User: An arginine on a strand of the DUF1508 domain-containing protein from Haloarcula offers a binder both a charged side chain and a backbone to pair with. I have that target and a 93-residue minibinder.

Target: MDARDEPTARLGRRLETALEGALADSVSWTVTTDGPVIARLPDREFAFERADSPNGHRWTVVLRADGSVVSKFGQFETIDDVVETVESLVHSDVRYTVCCDG

Starting binder: PSLRERIRKESKIVIKELLKEEKEAIKKSKDKEKVMDKIMRKLHKKQSKIFKKYLGKKAKKPKGFIFLNKKMSYEQVLRLNADSAINLNLDNQ

The two are predicted to dock like this:
């Protein structure tokens, strides 16, 4: 846990800073790092998966809404890219496609 | 090249073609949300064909897409959602 926690803790702190700056005071949110990193907003949740590779650590941002995975973004090689992506996504609308039949 | 790389390459080509085809709509429209919805539906349809080509019956259709705020370009939105669809199809492989 502690040997893995520095990147996790850094991501958590960067996410808290990003959400505090990006979201109105009336919007409640949380970031937890006691297991996987999870950022929760009223209508969506971001989970952050880390994969180790020969090139270092890579991150996948998993967006969930209404209990389902809507999107996965990544892989990102830096925490900076992860945070930038979340900053872009927190103001986005999530649209469900009822039918994508061709 | 790997399966993921082949699908990513074909998806990039689809995105470039869609942006070219929809250049007039993007330029003329005052309703970015409406234009983006149209283009995203086309992207999902074309990318679904790519997934079926490589994955057959295991291909998954995206349940939704991210419509992003005014700060993101059409290309950025298309790339994010195309990559998301690839991850959804291939991360459990």
């Amino acid at each position: 846990m502690d040997a893995r926690d520095e990147p996790t803790a850094r991501l958590g702190r960067r996410l808290e800073t990003a959400l505090e700056g990006a979201l109105a005071d009336s919007v409640s949110w949380t970031v937890t790092t006691d297991g996987p990193v999870i950022a929760r907003l009223p209508d969506r949740e971001f989970a952050f998966e880390r994969a180790d590779s020969p090139n270092g650590h890579r991150w996948t941002v998993v967006l969930r809404a209404d209990g389902s995975v809507v999107s996965k973004f990544g892989q990102f090689e830096t925490i900076d890219d992860v945070v930038e992506t979340v900053e872009s996504l927190v103001h986005s609308d999530v649209r469900y496609t009822v039918c994508c039949d061709g | 090249p790997s399966l993921r790389e082949r699908i990513r390459k074909e998806s990039k080509i689809v995105i470039k073609e869609l942006l070219k085809e929809e250049k007039e709509a993007i330029k003329k429209s005052k309703d970015k949300e409406k234009v983006m919805d149209k283009i995203m539906r086309k992207l999902h349809k074309k990318q679904s064909k790519i997934f079926k080509k490589y994955l057959g019956k295991k291909a998954k259709k995206p349940k939704g897409f991210i419509f992003l705020n005014k700060k993101m370009s059409y290309e950025q939105v298309l790339r994010l959602n195309a990559d998301s669809a690839i991850n959804l199809n291939l991360d459990n492989q």

How do they meet?

Expert: Every structure and binding verdict here comes from a prediction, not a measurement. Binder K63, F65 and F67 pair backbone to backbone with target T97, R95 and D93, and binder E33 forms a salt bridge with that arginine, R95. Binder I66 rests against target L63, F73 and L89, while the binder's third helix lies along target S71 to G74. Each design is made from, and compared with, the best so far, called the parent.

User: Imagine G64->A with S84->A. Binder G64 grazes target R95 to T97, while binder S84 sits against target S71 and F73 and hydrogen-bonds to the K72 backbone. How would affinity compare?

Expert: Predicted affinity is lower, so the parent stays. No reliable pose emerges. Losing the serine hydroxyl may cost its hydrogen bond, but the glycine change could also matter.

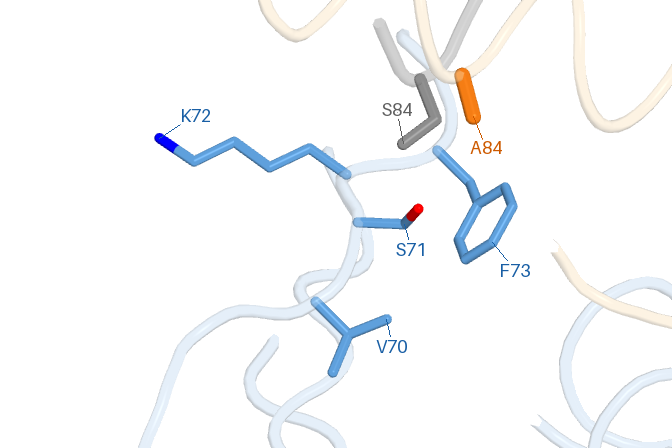
Binder S84->A near target S71, K72 and F73, with the old side chain gray, the new one orange and target residues blue. Here and below, any dashes link polar atoms that lie close in one sampled model; the discussion ignores those that don't recur across predictions.

User: Does E33->Y with F67->M impair binding? Both binder residues touch target R95, E33 from the second helix and F67 from a loop.

Expert: No, predicted binding improves, and this design becomes the parent. Binder Y33 hydrogen-bonds to target D93, while binder M67 keeps the backbone pairing and touches both D93 and R95. Binder D37 takes over the salt bridge to target R95. Removing a negative charge beside target D93 plausibly helps, though neither substitution is tested alone.

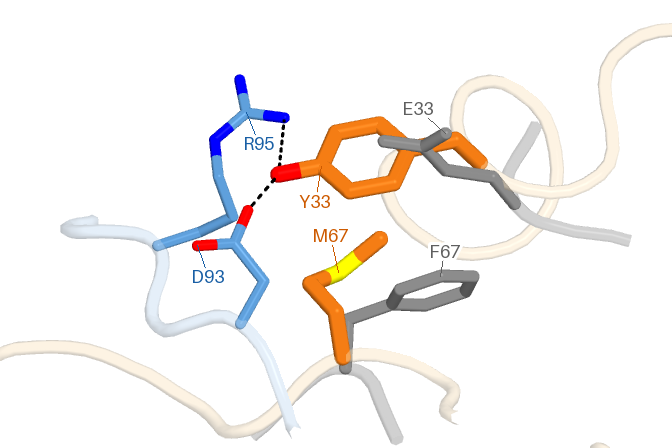
Binder F67->M and E33->Y with target D93 and R95.

User: Is G64->H with L88->F an upgrade or a downgrade? Binder G64 skims target V70 and R95 to T97, and binder L88, in the third helix, leans on target K72.

Expert: A large predicted downgrade, with no dependable pose. Both designs replacing G64 lose, suggesting that this strand position has little room for a side chain, but each carries another substitution.

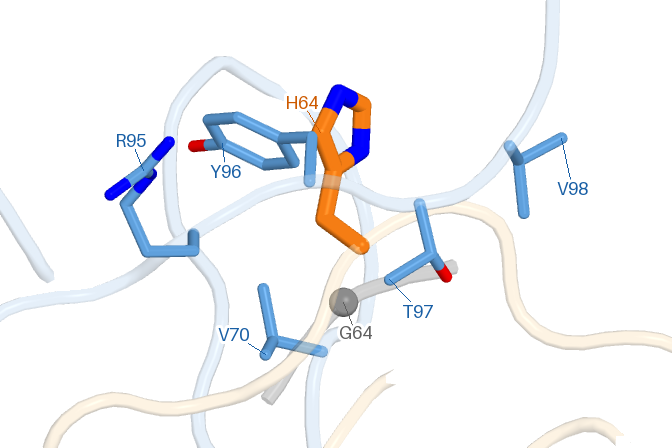
Binder G64->H, laid onto the parent's pose, near target V70 and R95 to V98.

User: Up, down or flat for D37->S, R41->A, F65->N and N92->I? Binder D37 bridges to target R95, and binder R41 sits near that same positive charge. Binder F65 covers target R95 and T97, and binder N92 brushes target K72.

Expert: Sharply down in the prediction, with no settled placement. Losing both the salt bridge and the aromatic cover at target R95 is a likely cause.

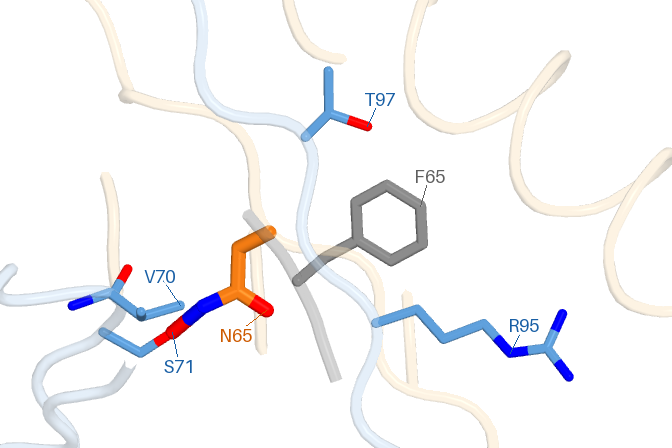
Binder F65->N with target V70, S71, R95 and T97.

User: Suppose only N69->H and N87->T differ from the parent. Binder N69, in a loop, hydrogen-bonds to target S92 and the S88 backbone. Binder N87, in the third helix, bonds to the backbone of target K72 and G74. How does affinity compare?

Expert: It is predicted to be far lower, and the new contacts are uncertain. An asparagine amide can donate and accept hydrogen bonds at a particular reach, which bulkier histidine and shorter threonine may fail to match.

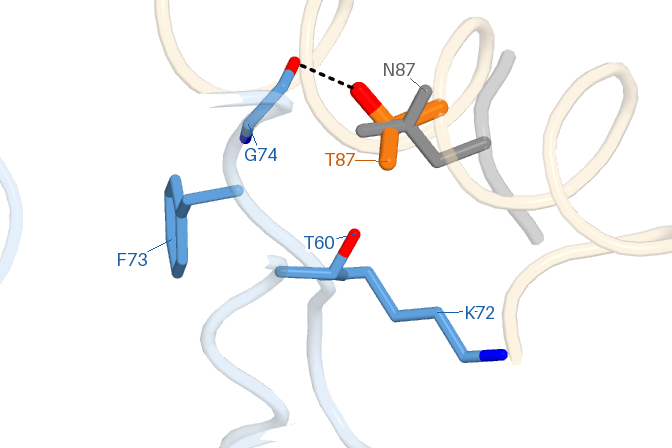
Binder N87->T with target T60, K72, F73 and G74.

User: Do L80->I and N87->V impair binding? Binder L80 rests on target F73, and binder N87 holds the backbone beside it.

Expert: Yes, predicted binding is impaired, and no pose is trustworthy. Valine cannot make the amide's hydrogen bonds, and both new side chains branch close to the backbone, which may unsettle the third helix.

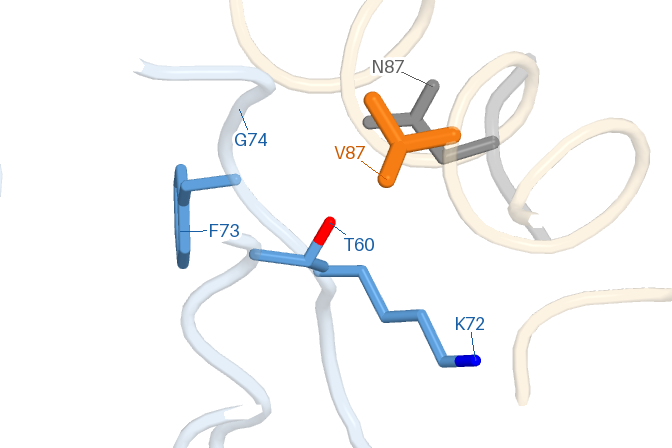
Binder N87->V with target T60, K72, F73 and G74.

User: Upgrade or downgrade for Y33->S, R41->K, N69->Y and N87->D? Binder Y33 bonds to target D93, binder R41 lies near target R95, and the asparagines make the bonds just described.

Expert: A steep computed downgrade, without a clear pose. Several polar contacts are at risk together. Aspartate, for example, has asparagine's shape but cannot donate a side-chain hydrogen bond to a backbone carbonyl.

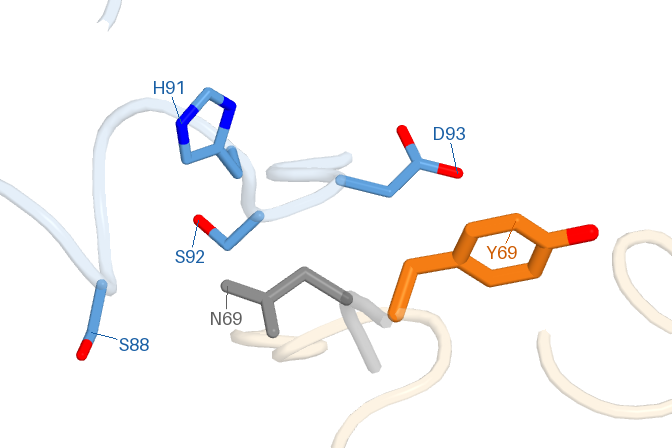
Binder N69->Y with target S88, H91, S92 and D93.

User: Up, down or flat for K61->P with Q76->K? Binder K61, in a loop, bridges to target D101 in the starting design, but in the parent neither it nor Q76, in the third helix, holds a lasting contact.

Expert: Strongly up, by prediction, and both substitutions carry forward. Binder P61 has no regular partner, and binder K76 only grazes target S88. Elsewhere, binder K63 gains a hydrogen bond to target T97, and binder D91 settles against target K72. Proline may stiffen the loop leading into the binder's strand, but the direct contacts do not explain so large a gain.

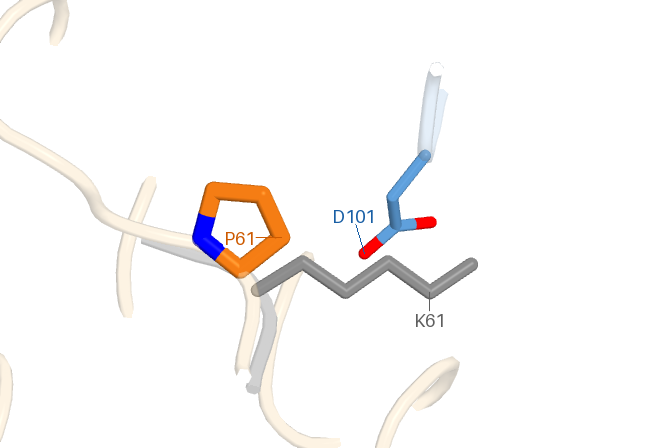
Binder K61->P with target D101.

User: Picture this parent with L80->I and S84->E. Both binder residues touch target F73, and S84 also meets target S71 and the K72 backbone. Where would affinity land?

Expert: Far lower in the prediction, with no convincing pose. Glutamate may be too long for serine's close fit. L80->I has now appeared in two losing designs, though never alone.

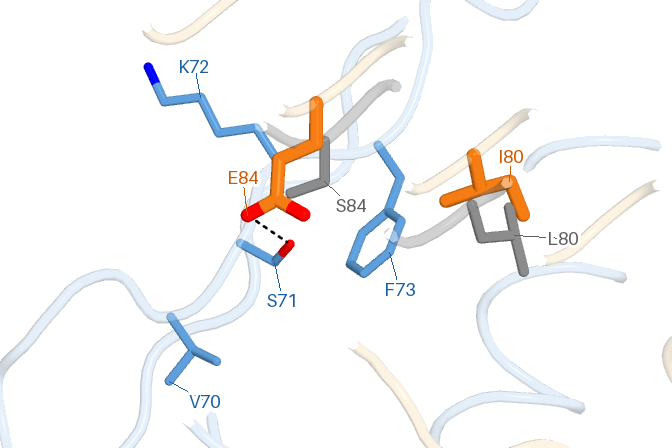
Binder S84->E and L80->I with target V70 to F73.

User: Is binding impaired by I66->N with N92->E? Binder I66 nestles against target F73 and L89, while binder N92 hardly reaches target K72.

Expert: Yes, predicted binding suffers badly. The binder shifts, its N66 pairing with the target R95 backbone and its E92 finding no stable partner. Binder Y33 and D37 lose their bonds to target D93 and R95. A polar amide probably cannot anchor the strand on the hydrophobic patch.

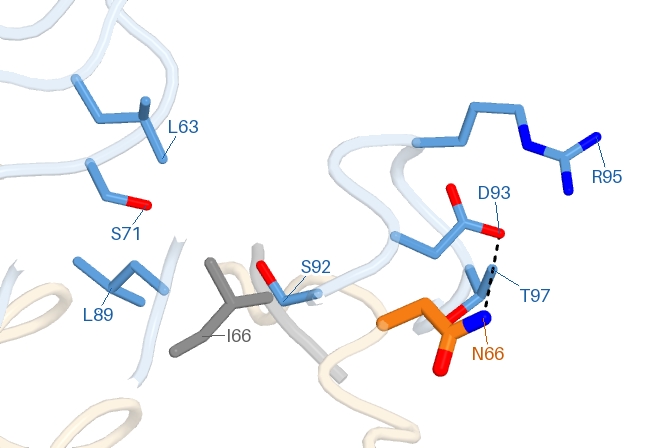
Binder I66->N with target residues including L63, L89 and R95.

User: Are Y33->E, D37->E, I66->R and K76->R together an upgrade or a downgrade? In order, the old residues touch target D93, R95, the F73 and L89 patch and, faintly, S88.

Expert: A major predicted downgrade. The pose moves again, and binder E33 and E37 hold nothing steadily. Binder R66 merely brushes target Y96 and T97, while binder R76 bonds to target T85. Both polar replacements of binder I66 give up its packing, which suggests that the position needs a hydrophobic side chain.

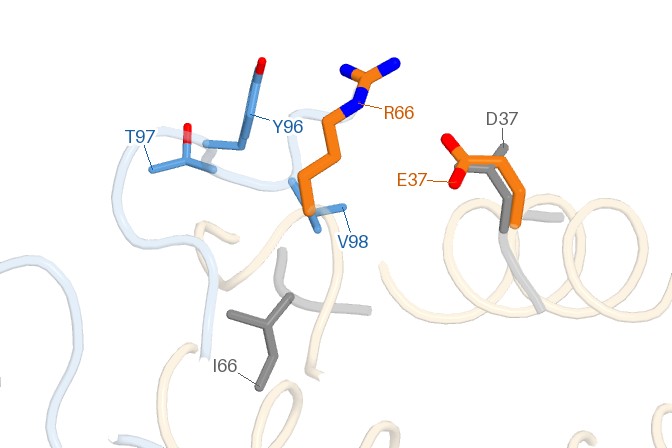
Binder I66->R and D37->E, with the parent laid onto the new pose, near target Y96, T97 and V98.

User: Up, down or flat for S29->A, A59->P, L68->P and L88->E? The first three sit in loops without persistent target contacts, and binder L88 lies against target K72.

Expert: Up, as modelled, making this the parent. Binder E88 still lies against target K72, and the three loop positions stay unengaged. Binder Y33 and D37 gain packing with target R95, and binder M72 with target L89, while binder S84 loses it with target F73. Glutamate may suit the nearby lysine, although no salt bridge appears, and the prolines may steady their loops.

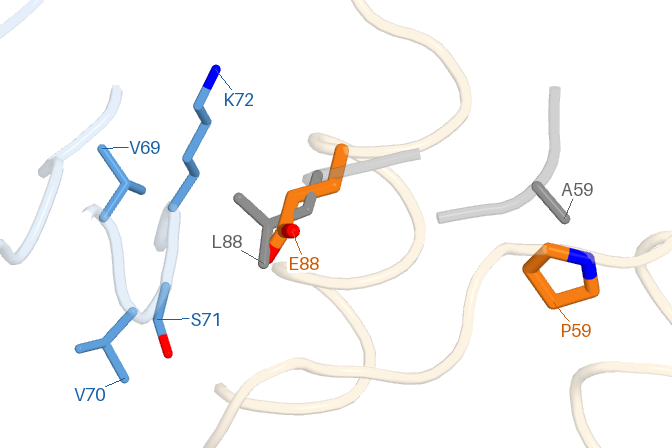
Binder L88->E and A59->P with target V69 to K72.

User: Imagine changing only D37->E and L80->F. Binder D37 bridges to target R95, and binder L80 touches target F73 and T85. How would affinity compare?

Expert: Expected affinity is much lower. Binder F80 keeps those neighbours and adds target F76, but binder E37 leaves R95 and just skims target T97 and C99. The longer acid may misplace its charge, or the ring may crowd the helix, so an added contact need not mean a better design.

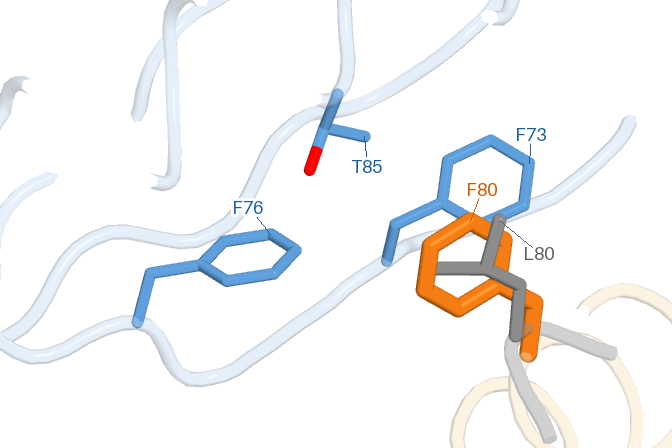
Binder L80->F with target F73, F76 and T85.

User: Do V35->L, I39->L, K57->E and V77->T impair binding? The first two are in the second helix, K57 is in a loop and V77 is in the third helix. None consistently touches the target.

Expert: No, predicted binding improves, and all four carry forward. The new residues also lack lasting contacts. Binder N69 gains packing with target H91, while binder M72 and S84 lose theirs with target L89 and K72. These contacts do not explain the gain, which might come from the binder's own fold.

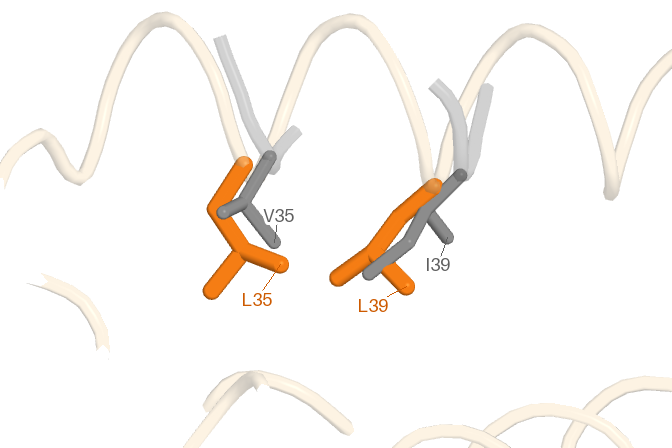
Binder V35->L and I39->L, with no target residue close enough to draw.

User: Is K71->S with N81->E an upgrade or a downgrade? Binder K71, in a loop, grazes target S88, and binder N81, in the third helix, lightly meets target S71 and F73.

Expert: A large downgrade is predicted. Binder S71 still grazes target S88, and binder E81 gains a hydrogen bond to target S71. However, binder D37 loses its hold on target R95, and binder N69 its packing with target H91, losses that may outweigh the new bond.

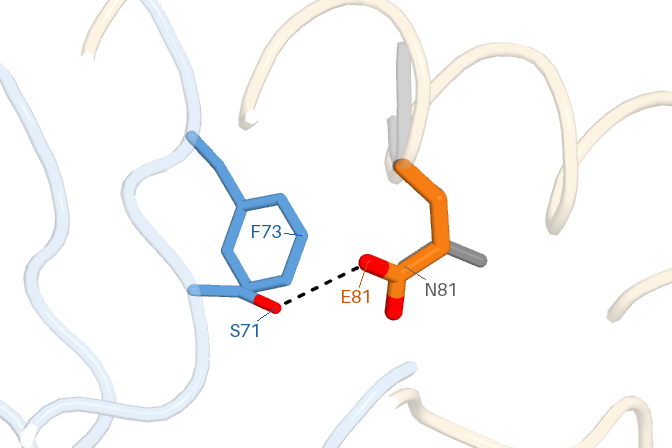
Binder N81->E with target S71 and F73.

User: Up, down or flat for F65->L with N69->L? Binder F65 pairs with target R95 and covers it and T97, while binder N69 engages target S88, H91 and S92.

Expert: Far down in the prediction, with no credible pose. Leucine offers neither a flat ring nor a hydrogen-bonding amide, so either loss could be responsible.

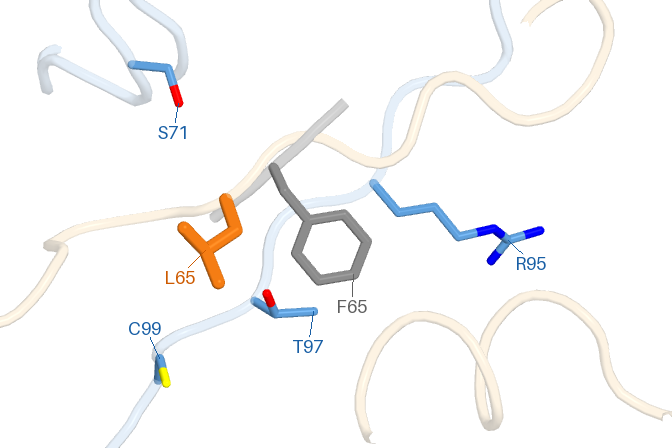
Binder F65->L with target S71, R95, T97 and C99.

User: Which design is best overall?

Expert: The one carrying S29->A, E33->Y, V35->L, I39->L, K57->E, A59->P, K61->P, F67->M, L68->P, Q76->K, V77->T and L88->E. It is predicted to bind far better than the start, with a confidently modelled interface.

Its sequence: PSLRERIRKESKIVIKELLKEEKEAIKKAKDKYKLMDKLMRKLHKKQSKIFKKYLGEKPKPPKGFIMPNKKMSYEKTLRLNADSAINENLDNQ

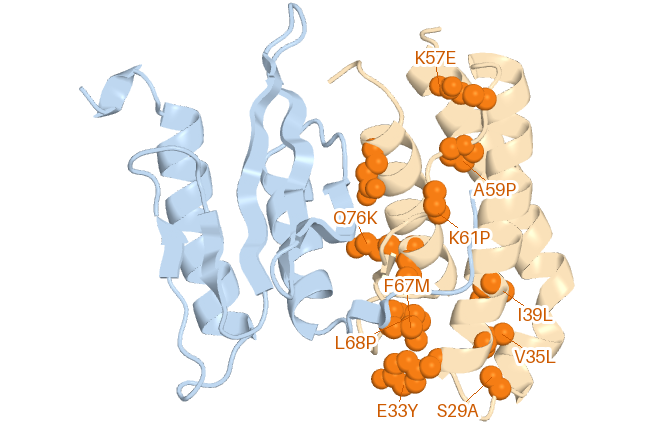
The whole final complex, target pale blue and binder pale orange, with side chains that differ from the start as orange spheres.

User: What does this target want from a binder?

Expert: The predictions favor backbone pairing from binder positions 63, 65 and 67 to target T97, R95 and D93. Around target R95, they favor binder aromatics at 33 and 65 and a short acid at 37. Hydrophobic binder I66 and L80 cover target F73 and its neighbours, while compact, polar binder N69, S84 and N87 bond to the target backbone. Prolines in the loops flanking the binder's strand accompany predicted gains.

Because substitutions always come in groups, each preference is an inference. With that limit, the predictions disfavor a side chain at binder 64, a polar residue at 66, an acid at 33 beside target D93, a longer acid at 37, isoleucine or phenylalanine at 80, and replacing binder F65, N69, S84 or N87.